The nanobody covers a surface made of an acidic helix, the strands beside it and a charged loop, on a threonyl-tRNA synthetase editing domain-containing protein from Planctomycetota. Every structure and binding outcome described here is computed, and none is measured.

Target sequence: MLPAMKLLMFHLRDFWLRTHTRNLESEEERQEESTVEGGTVLAWVHVEPADVTDRVAVIRKAVKNLKWHARKGEVDQVVLHSFAHLADESAQAEESREIIEAIGERLESVGYRVHHTPWGYFNEFKMHVEGPGIAKVFKSF

Starting nanobody: QLQLVESGGGLVQAGGSMRLSCAASRNIRSYYVGWHRQAPGKQRELVAKIHYDTTDYADSVKGRFTISRDNTKNTVYLQMNSLKVEDTAVYYCAASTFGPTPAYWGQGTQVTVSS

Computed backbone of the complex, before any changes:
Amino acid sequence: MLPAMKLLMFHLRDFWLRTHTRNLESEEERQEESTVEGGTVLAWVHVEPADVTDRVAVIRKAVKNLKWHARKGEVDQVVLHSFAHLADESAQAEESREIIEAIGERLESVGYRVHHTPWGYFNEFKMHVEGPGIAKVFKSF
Amino acid sequence: QLQLVESGGGLVQAGGSMRLSCAASRNIRSYYVGWHRQAPGKQRELVAKIHYDTTDYADSVKGRFTISRDNTKNTVYLQMNSLKVEDTAVYYCAASTFGPTPAYWGQGTQVTVSS
């Protein structure tokens, strides 16, 4: 059985982000701050090393789960956030970025608006998580 | 890191047309992308911006300029028609990953409109 990507999904009423601290020297100094208005799925995505070797299948499964969760919340936008602390091992930064970007591209191709949180930054968040139990879903695959 | 490279500037007669291109080093499908310009002695100003199918323009260029993009080429365009001498400026491509405030800038391309 292949190691599984970790995907923690939220239904949010709204989402605000501000860049706080640059944590990758390869990224330029910058400031980003904004709100995603209206209902959205926020996904915390942890890419493991084994996901890189099976990326086609992992991307397909991630997209399937994100579409399912978005449909349950009746939302048409998704925020993708890299969060490499859901398991003991993490893929290399650039490999994780490539897989997360590919997930975003697939979601866009089927009609979702996709937002990516600023890469290479620790970010400050405000998350208004909806109340139903389905508003917080963890998947590992 | 994202790199933005502008091209297509040059000399054009008033009333003419010109298209600027902004080529990105990465997929920018989900990015906010815009064109800004800086005329001699003036502050940089927003000209046009695009996010997905949403566009916005400065009042001074509405009806004359059109922003568009080709996601297969990671390129954003500014079509400039009915050019005026006051459109003379350095034009910059700018982008951000989250929200409309620019975080990445190109080096600019000169547009000169002669009468």

Residues are numbered sequentially along each chain, not by an antibody scheme. Each round makes one replacement in the binder and compares it with the parent sequence, the best design up to that point.

Round 1 changes threonine 97 to valine in CDR3, where the threonine hydrogen-bonds to target Glu32 through both backbone and side chain. The replacement is expected to hurt. The variant cannot be placed reliably on the target, so its contacts are unknown. Valine is similar in size, which points to the missing hydroxyl.

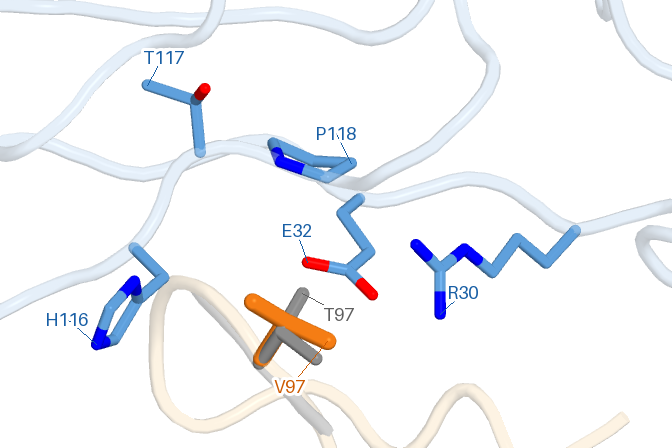
Threonine 97 to valine, with the old side chain in gray, the new one in orange, and target residues including Arg30, Glu32 and His116 in blue. Here and below, any dashes link polar atoms that lie close in one sampled model; the text counts only contacts that most of the models share.

Round 2 takes aspartate 53 to serine, at a CDR2 position with no stable target contact. This is expected to help, and Ser53 enters the parent sequence. Serine has no stable partner either, but the binder shifts: its Arg29 gains a salt bridge to target Glu105 and its Ser30 a hydrogen bond to target Glu101, while its Arg26 loses a salt bridge to that glutamate. Removing a negative charge may ease the approach to the acidic helix.

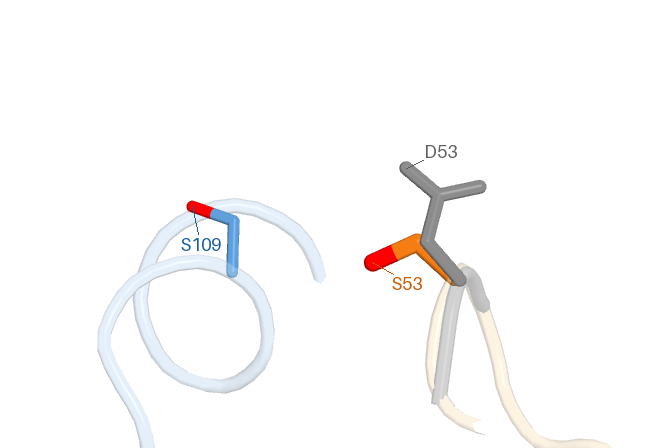
Aspartate 53 to serine near target Ser109, with the old binder laid onto the new pose.

In round 3 the replacement is arginine 29 to isoleucine. This CDR1 arginine forms salt bridges with target Glu101 and Glu105. The change is expected to hurt badly. No dependable binding geometry emerges, plausibly because a short hydrocarbon cannot pair with the glutamates.

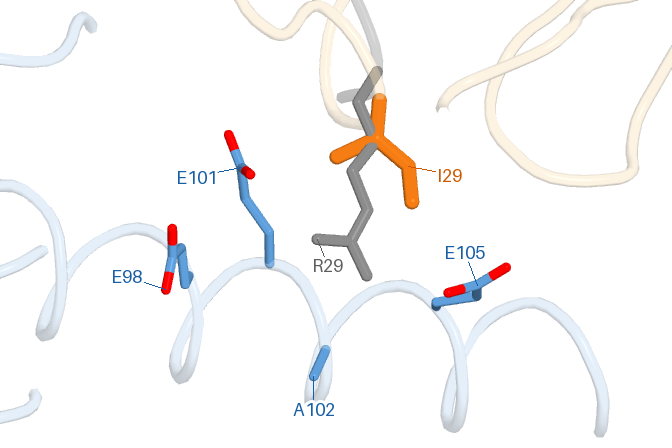
Arginine 29 to isoleucine, beside target Glu98, Glu101, Ala102 and Glu105.

Round 4 tries glycine 99 to leucine in CDR3, where the glycine backbone hydrogen-bonds to target His115. Leucine is expected to hurt. It rests against target Ser34 and His115, but the backbone bond is gone, as is the one between binder Thr97 and target His116. A side chain here probably keeps the loop from lying close to the strand.

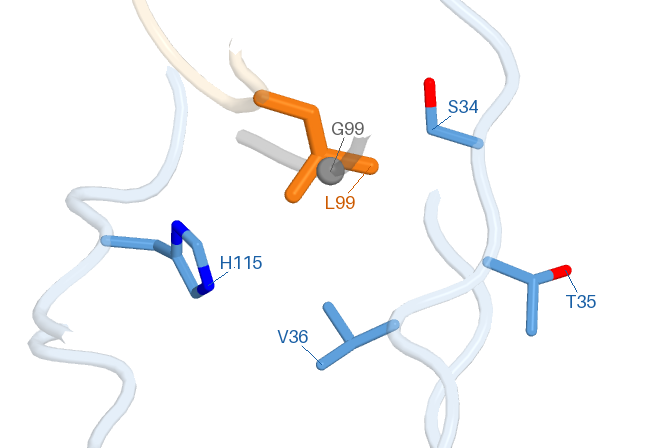
Glycine 99 to leucine, with target Ser34, Thr35, Val36 and His115.

Round 5 changes tyrosine 31 to glutamine in CDR1. The tyrosine hydrogen-bonds to target Arg30, and the replacement is expected to hurt. Glutamine finds no lasting partner, and binder Thr97 trades its contacts with target His116 for Glu32. Whether these changes cause the decline is unclear.

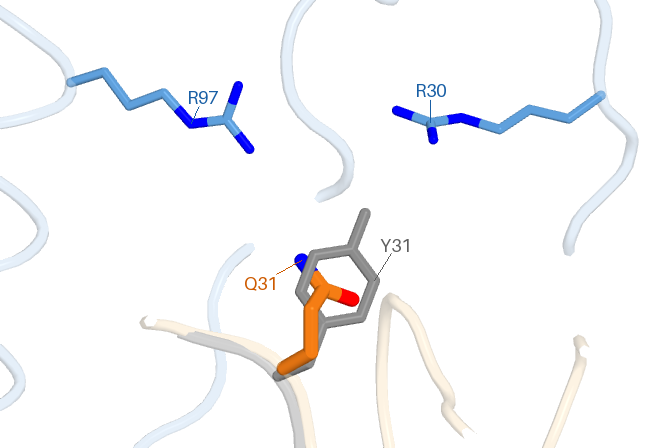
Tyrosine 31 to glutamine, with target Arg30 and Arg97.

Round 6 tests tyrosine 52 to asparagine in CDR2. The ring lies along the target helix at Gly104, Glu105 and Glu108, and the residue hydrogen-bonds to His116 and the Glu101 backbone. The expectation is that asparagine hurts. It contacts target Glu108, Arg113 and Val114, while binder Ser30 loses its hold on target Glu101. The shorter side chain seems unable to span helix and strand in the same way.

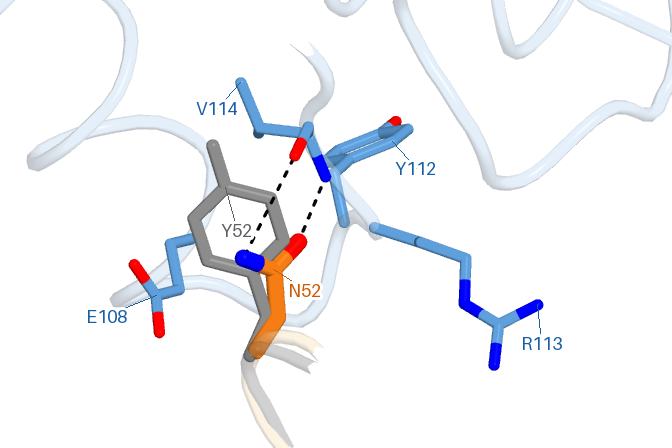
Tyrosine 52 to asparagine near target Glu108, Arg113 and Val114, with the old binder laid onto the new pose.

Round 7 takes threonine 54 to histidine, at a CDR2 position that hydrogen-bonds to target Glu108. It is expected to make little difference, and the parent sequence stays. Histidine leans on target Arg113 instead. Neighbouring contacts are both gained and lost, and may roughly cancel.

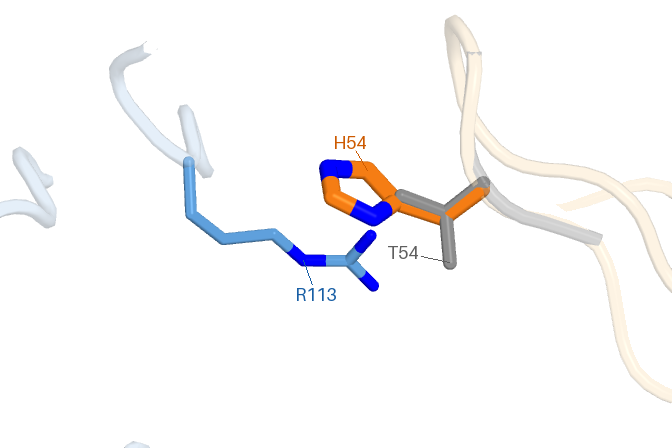
Threonine 54 to histidine near target Arg113, with the old binder laid onto the new pose.

Round 8 changes tyrosine 52 to histidine, again replacing the ring that links the target helix to His116. This is expected to hurt severely. The modelled complex is too uncertain to read. Taken with asparagine, the result suggests that the site needs the length and hydroxyl of tyrosine, which a smaller ring cannot supply.

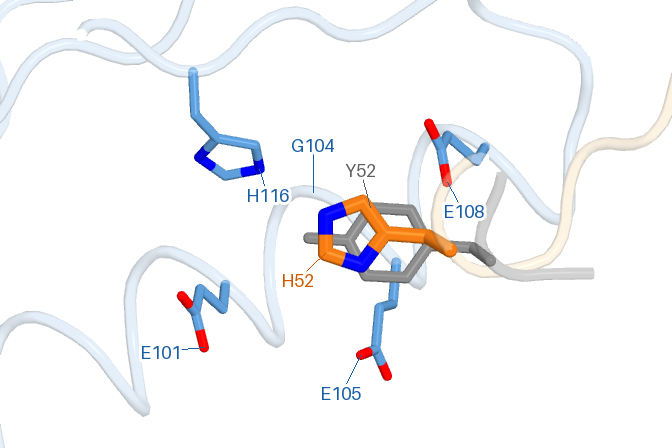
Tyrosine 52 to histidine, with target Glu101, Gly104, Glu105, Glu108 and His116.

Round 9 tries tyrosine 32 to arginine in CDR1. The tyrosine touches target His115 and hydrogen-bonds to Glu108 and the Val114 backbone. Arginine is expected to help greatly and is carried forward. It keeps the bond to Val114 and forms a salt bridge with Glu108, while binder Thr97 gains a hydrogen bond to target Arg30. A long, positively charged donor likely suits this spot, where a carboxylate sits close to accessible backbone.

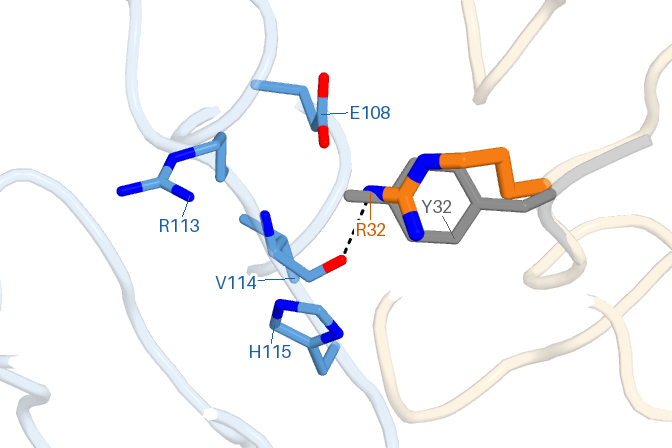
Tyrosine 32 to arginine, with target Glu108, Arg113, Val114 and His115.

Round 10 tests threonine 54 to asparagine, with the threonine now only grazing target Glu108. The expected effect is neutral, so threonine remains. Asparagine hydrogen-bonds to both the side chain and backbone of Glu108, but binder Tyr52 loses some contact with target Glu101. The added bonds may do little more than replace bonds to water.

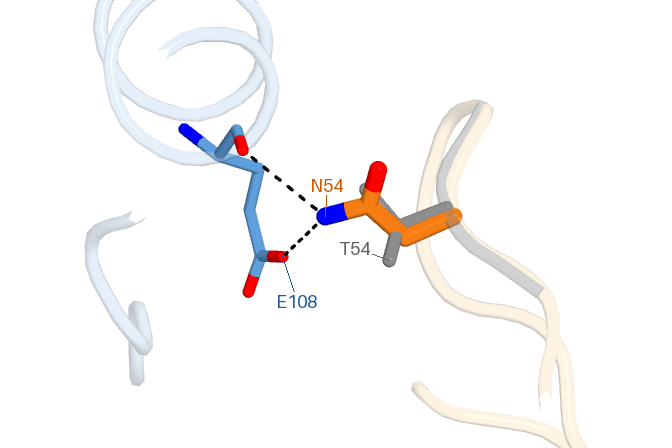
Threonine 54 to asparagine, beside target Glu108.

Round 11 changes threonine 97 to serine. In this parent sequence the threonine hydrogen-bonds to target Arg30 and the His116 backbone, and also sits against His116. Serine is expected to hurt. It keeps the backbone pairing with His116 but no longer nestles against that residue, and its hydroxyl turns to target Glu32. Together with valine, this suggests that both the methyl and the hydroxyl of threonine matter.

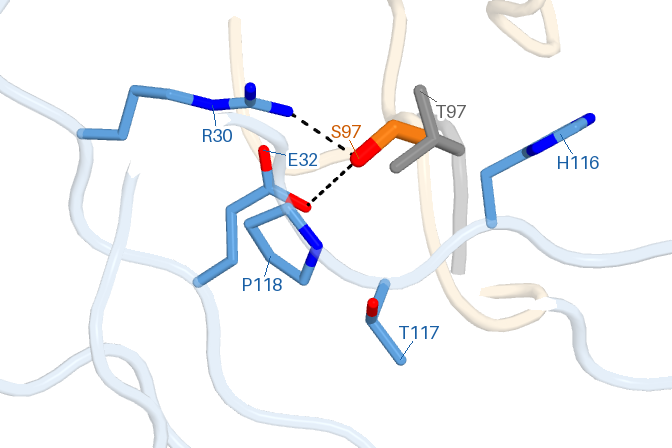
Threonine 97 to serine, with target Arg30, Glu32 and His116.

In round 12 the replacement is tyrosine 104 to tryptophan, where the CDR3 tyrosine lies against target Glu32 and hydrogen-bonds to it. It is expected to hurt a great deal. Tryptophan settles against target Glu28 and Arg30 instead, and binder Arg29 loses its salt bridge to target Glu101. The larger ring, with no hydroxyl, may disturb how the whole binder sits.

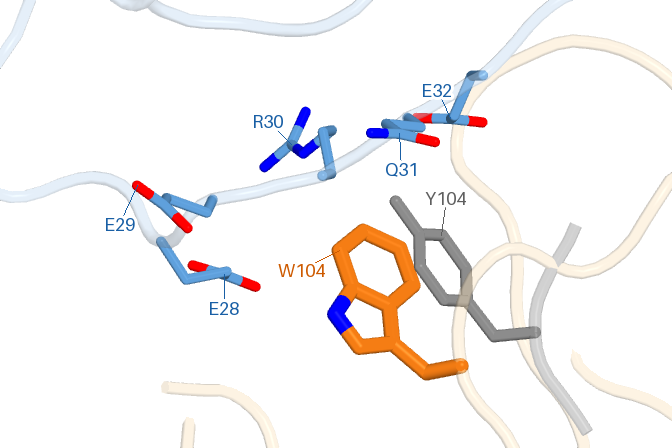
Tyrosine 104 to tryptophan, along the target loop from Glu28 to Glu32.

Round 13 takes serine 30 to asparagine in CDR1. The serine fits against target Glu101 and His116 and hydrogen-bonds to the glutamate. The change is expected to hurt. Asparagine makes the same contacts, so they do not explain the result.

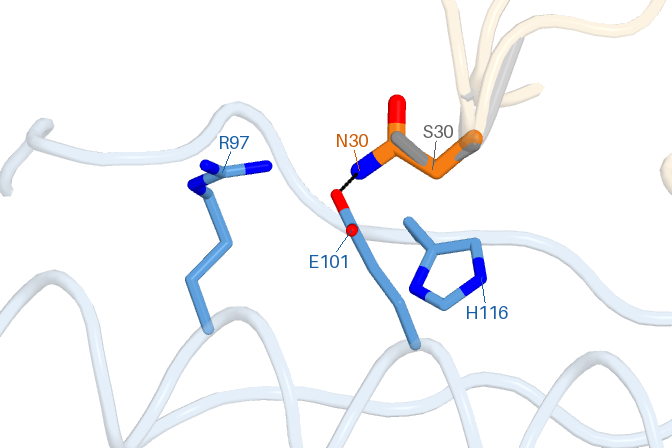
Serine 30 to asparagine, with target Arg97, Glu101 and His116.

Round 14 tries alanine 103 to tyrosine, at a CDR3 position touching target Glu32. Here tyrosine is expected to hurt. It keeps that contact and adds others with target Gln31, including a hydrogen bond to its backbone. The contacts reveal no cause, though fitting the ring may carry a cost.

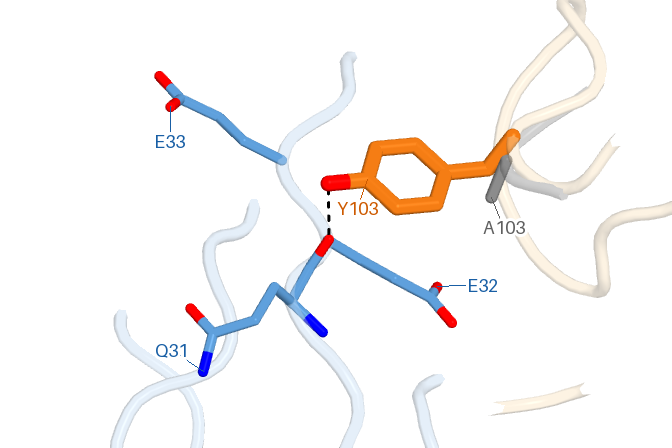
Alanine 103 to tyrosine, with target Gln31, Glu32 and Glu33.

Round 15 changes serine 30 to histidine, returning to the serine that meets target Glu101 and His116. Histidine is expected to hurt sharply. The partners are again unchanged, but the penalty grows from asparagine to histidine, which suggests limited room.

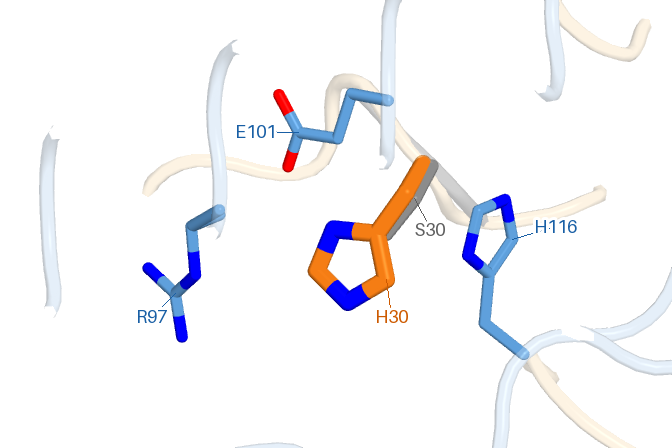
Serine 30 to histidine, with target Arg97, Glu101 and His116.

Round 16 tests histidine 51 to tyrosine in CDR2. The histidine hydrogen-bonds to target Glu108 and lies against it and Val114. The replacement is expected to hurt considerably. Tyrosine bonds to the backbone of target His116 instead, and the binder shifts, bringing its Arg29 near target Glu94 and the similarly positive Arg97. The longer ring probably does not fit the original position.

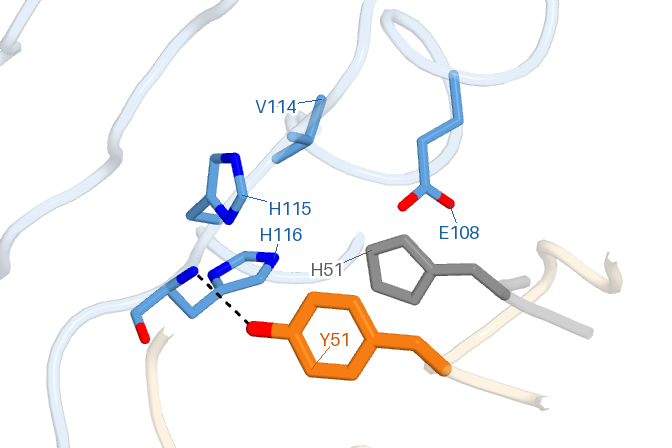
Histidine 51 to tyrosine, with target Glu108, Val114, His115 and His116.

Round 17 takes tyrosine 31 to aspartate, where the tyrosine still hydrogen-bonds to target Arg30. This is expected to help, and Asp31 joins the parent sequence. Aspartate has no persistent contact, but binder Ser30, Arg32 and His51 gain hydrogen bonds to target Trp119, His115 and the Val114 backbone, respectively. Glutamine also removed the ring and loosened binder Thr97 from target His116, so neither effect explains the gain. A longer-range attraction to target Arg30 is one possibility.

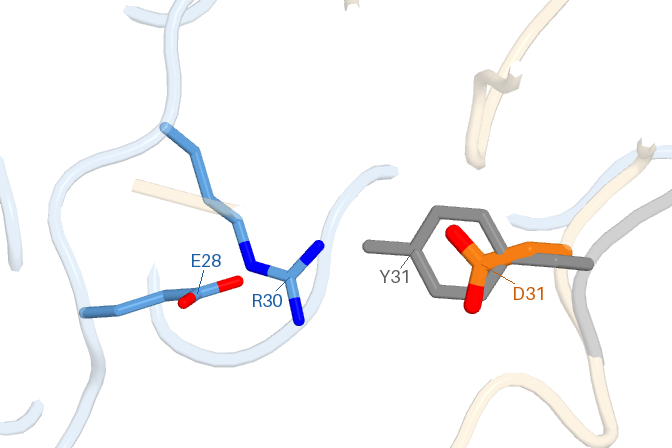
Tyrosine 31 to aspartate, with target Glu28 and Arg30.

Round 18 changes histidine 51 to tryptophan, with the histidine now bonded to both target Glu108 and the Val114 backbone. Tryptophan is expected to hurt greatly. It touches target Gly104, Glu108, Val114 and His116 but makes neither hydrogen bond. The binder shifts, and its Arg29 loses the salt bridge to target Glu105. As with tyrosine, extra bulk appears to displace the interface.

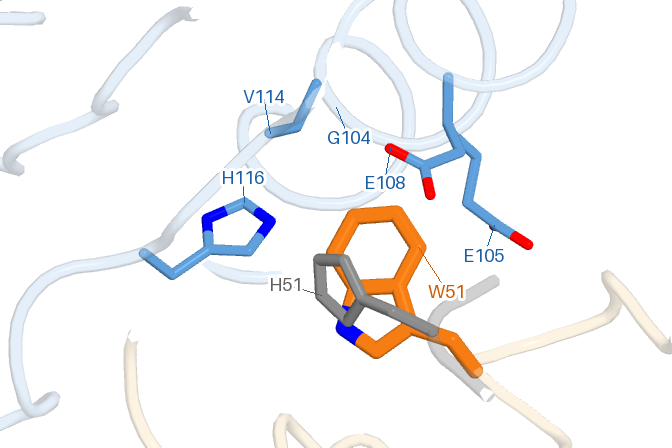
Histidine 51 to tryptophan, with target Gly104, Glu108, Val114 and His116.

The best design overall combines aspartate 53 to serine, tyrosine 32 to arginine and tyrosine 31 to aspartate. Together they are expected to help greatly relative to the start, and the interface is predicted with confidence.

Final nanobody: QLQLVESGGGLVQAGGSMRLSCAASRNIRSDRVGWHRQAPGKQRELVAKIHYSTTDYADSVKGRFTISRDNTKNTVYLQMNSLKVEDTAVYYCAASTFGPTPAYWGQGTQVTVSS

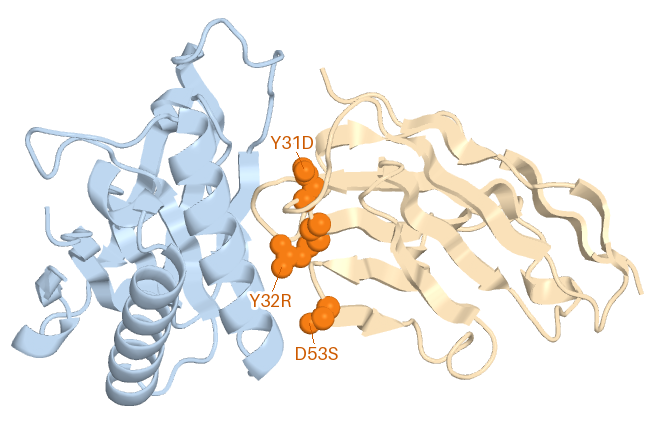
The final complex, with the target in pale blue, the binder in pale orange and the side chains that differ from the start as orange spheres.

The predictions favor a binder that meets the acidic helix with positive charge and hydrogen-bond donors. Binder Arg29 pairs with target Glu101 and Glu105. Binder Arg32 bonds to target Val114 and His115, although its salt bridge to Glu108 is absent from the final model. Around them, the binder does best with a small serine at 30, a compact histidine at 51 and a full-length tyrosine at 52. Serine at 53 and aspartate at 31 are favored without stable contacts, and position 54 tolerates both polar alternatives tried.

In CDR3, the predictions favor threonine at 97, glycine at 99, alanine at 103 and tyrosine at 104. Binder Phe98 sits among target Phe15, Leu17, Val36, Val79 and Pro118 and looks like the hydrophobic anchor, though no round tests it. The changes to avoid in the binder are removing the charge at 29, shortening 52, stripping the methyl or hydroxyl from 97, and adding bulk at 30, 51, 99, 103 or 104, even when the larger residue makes new contacts.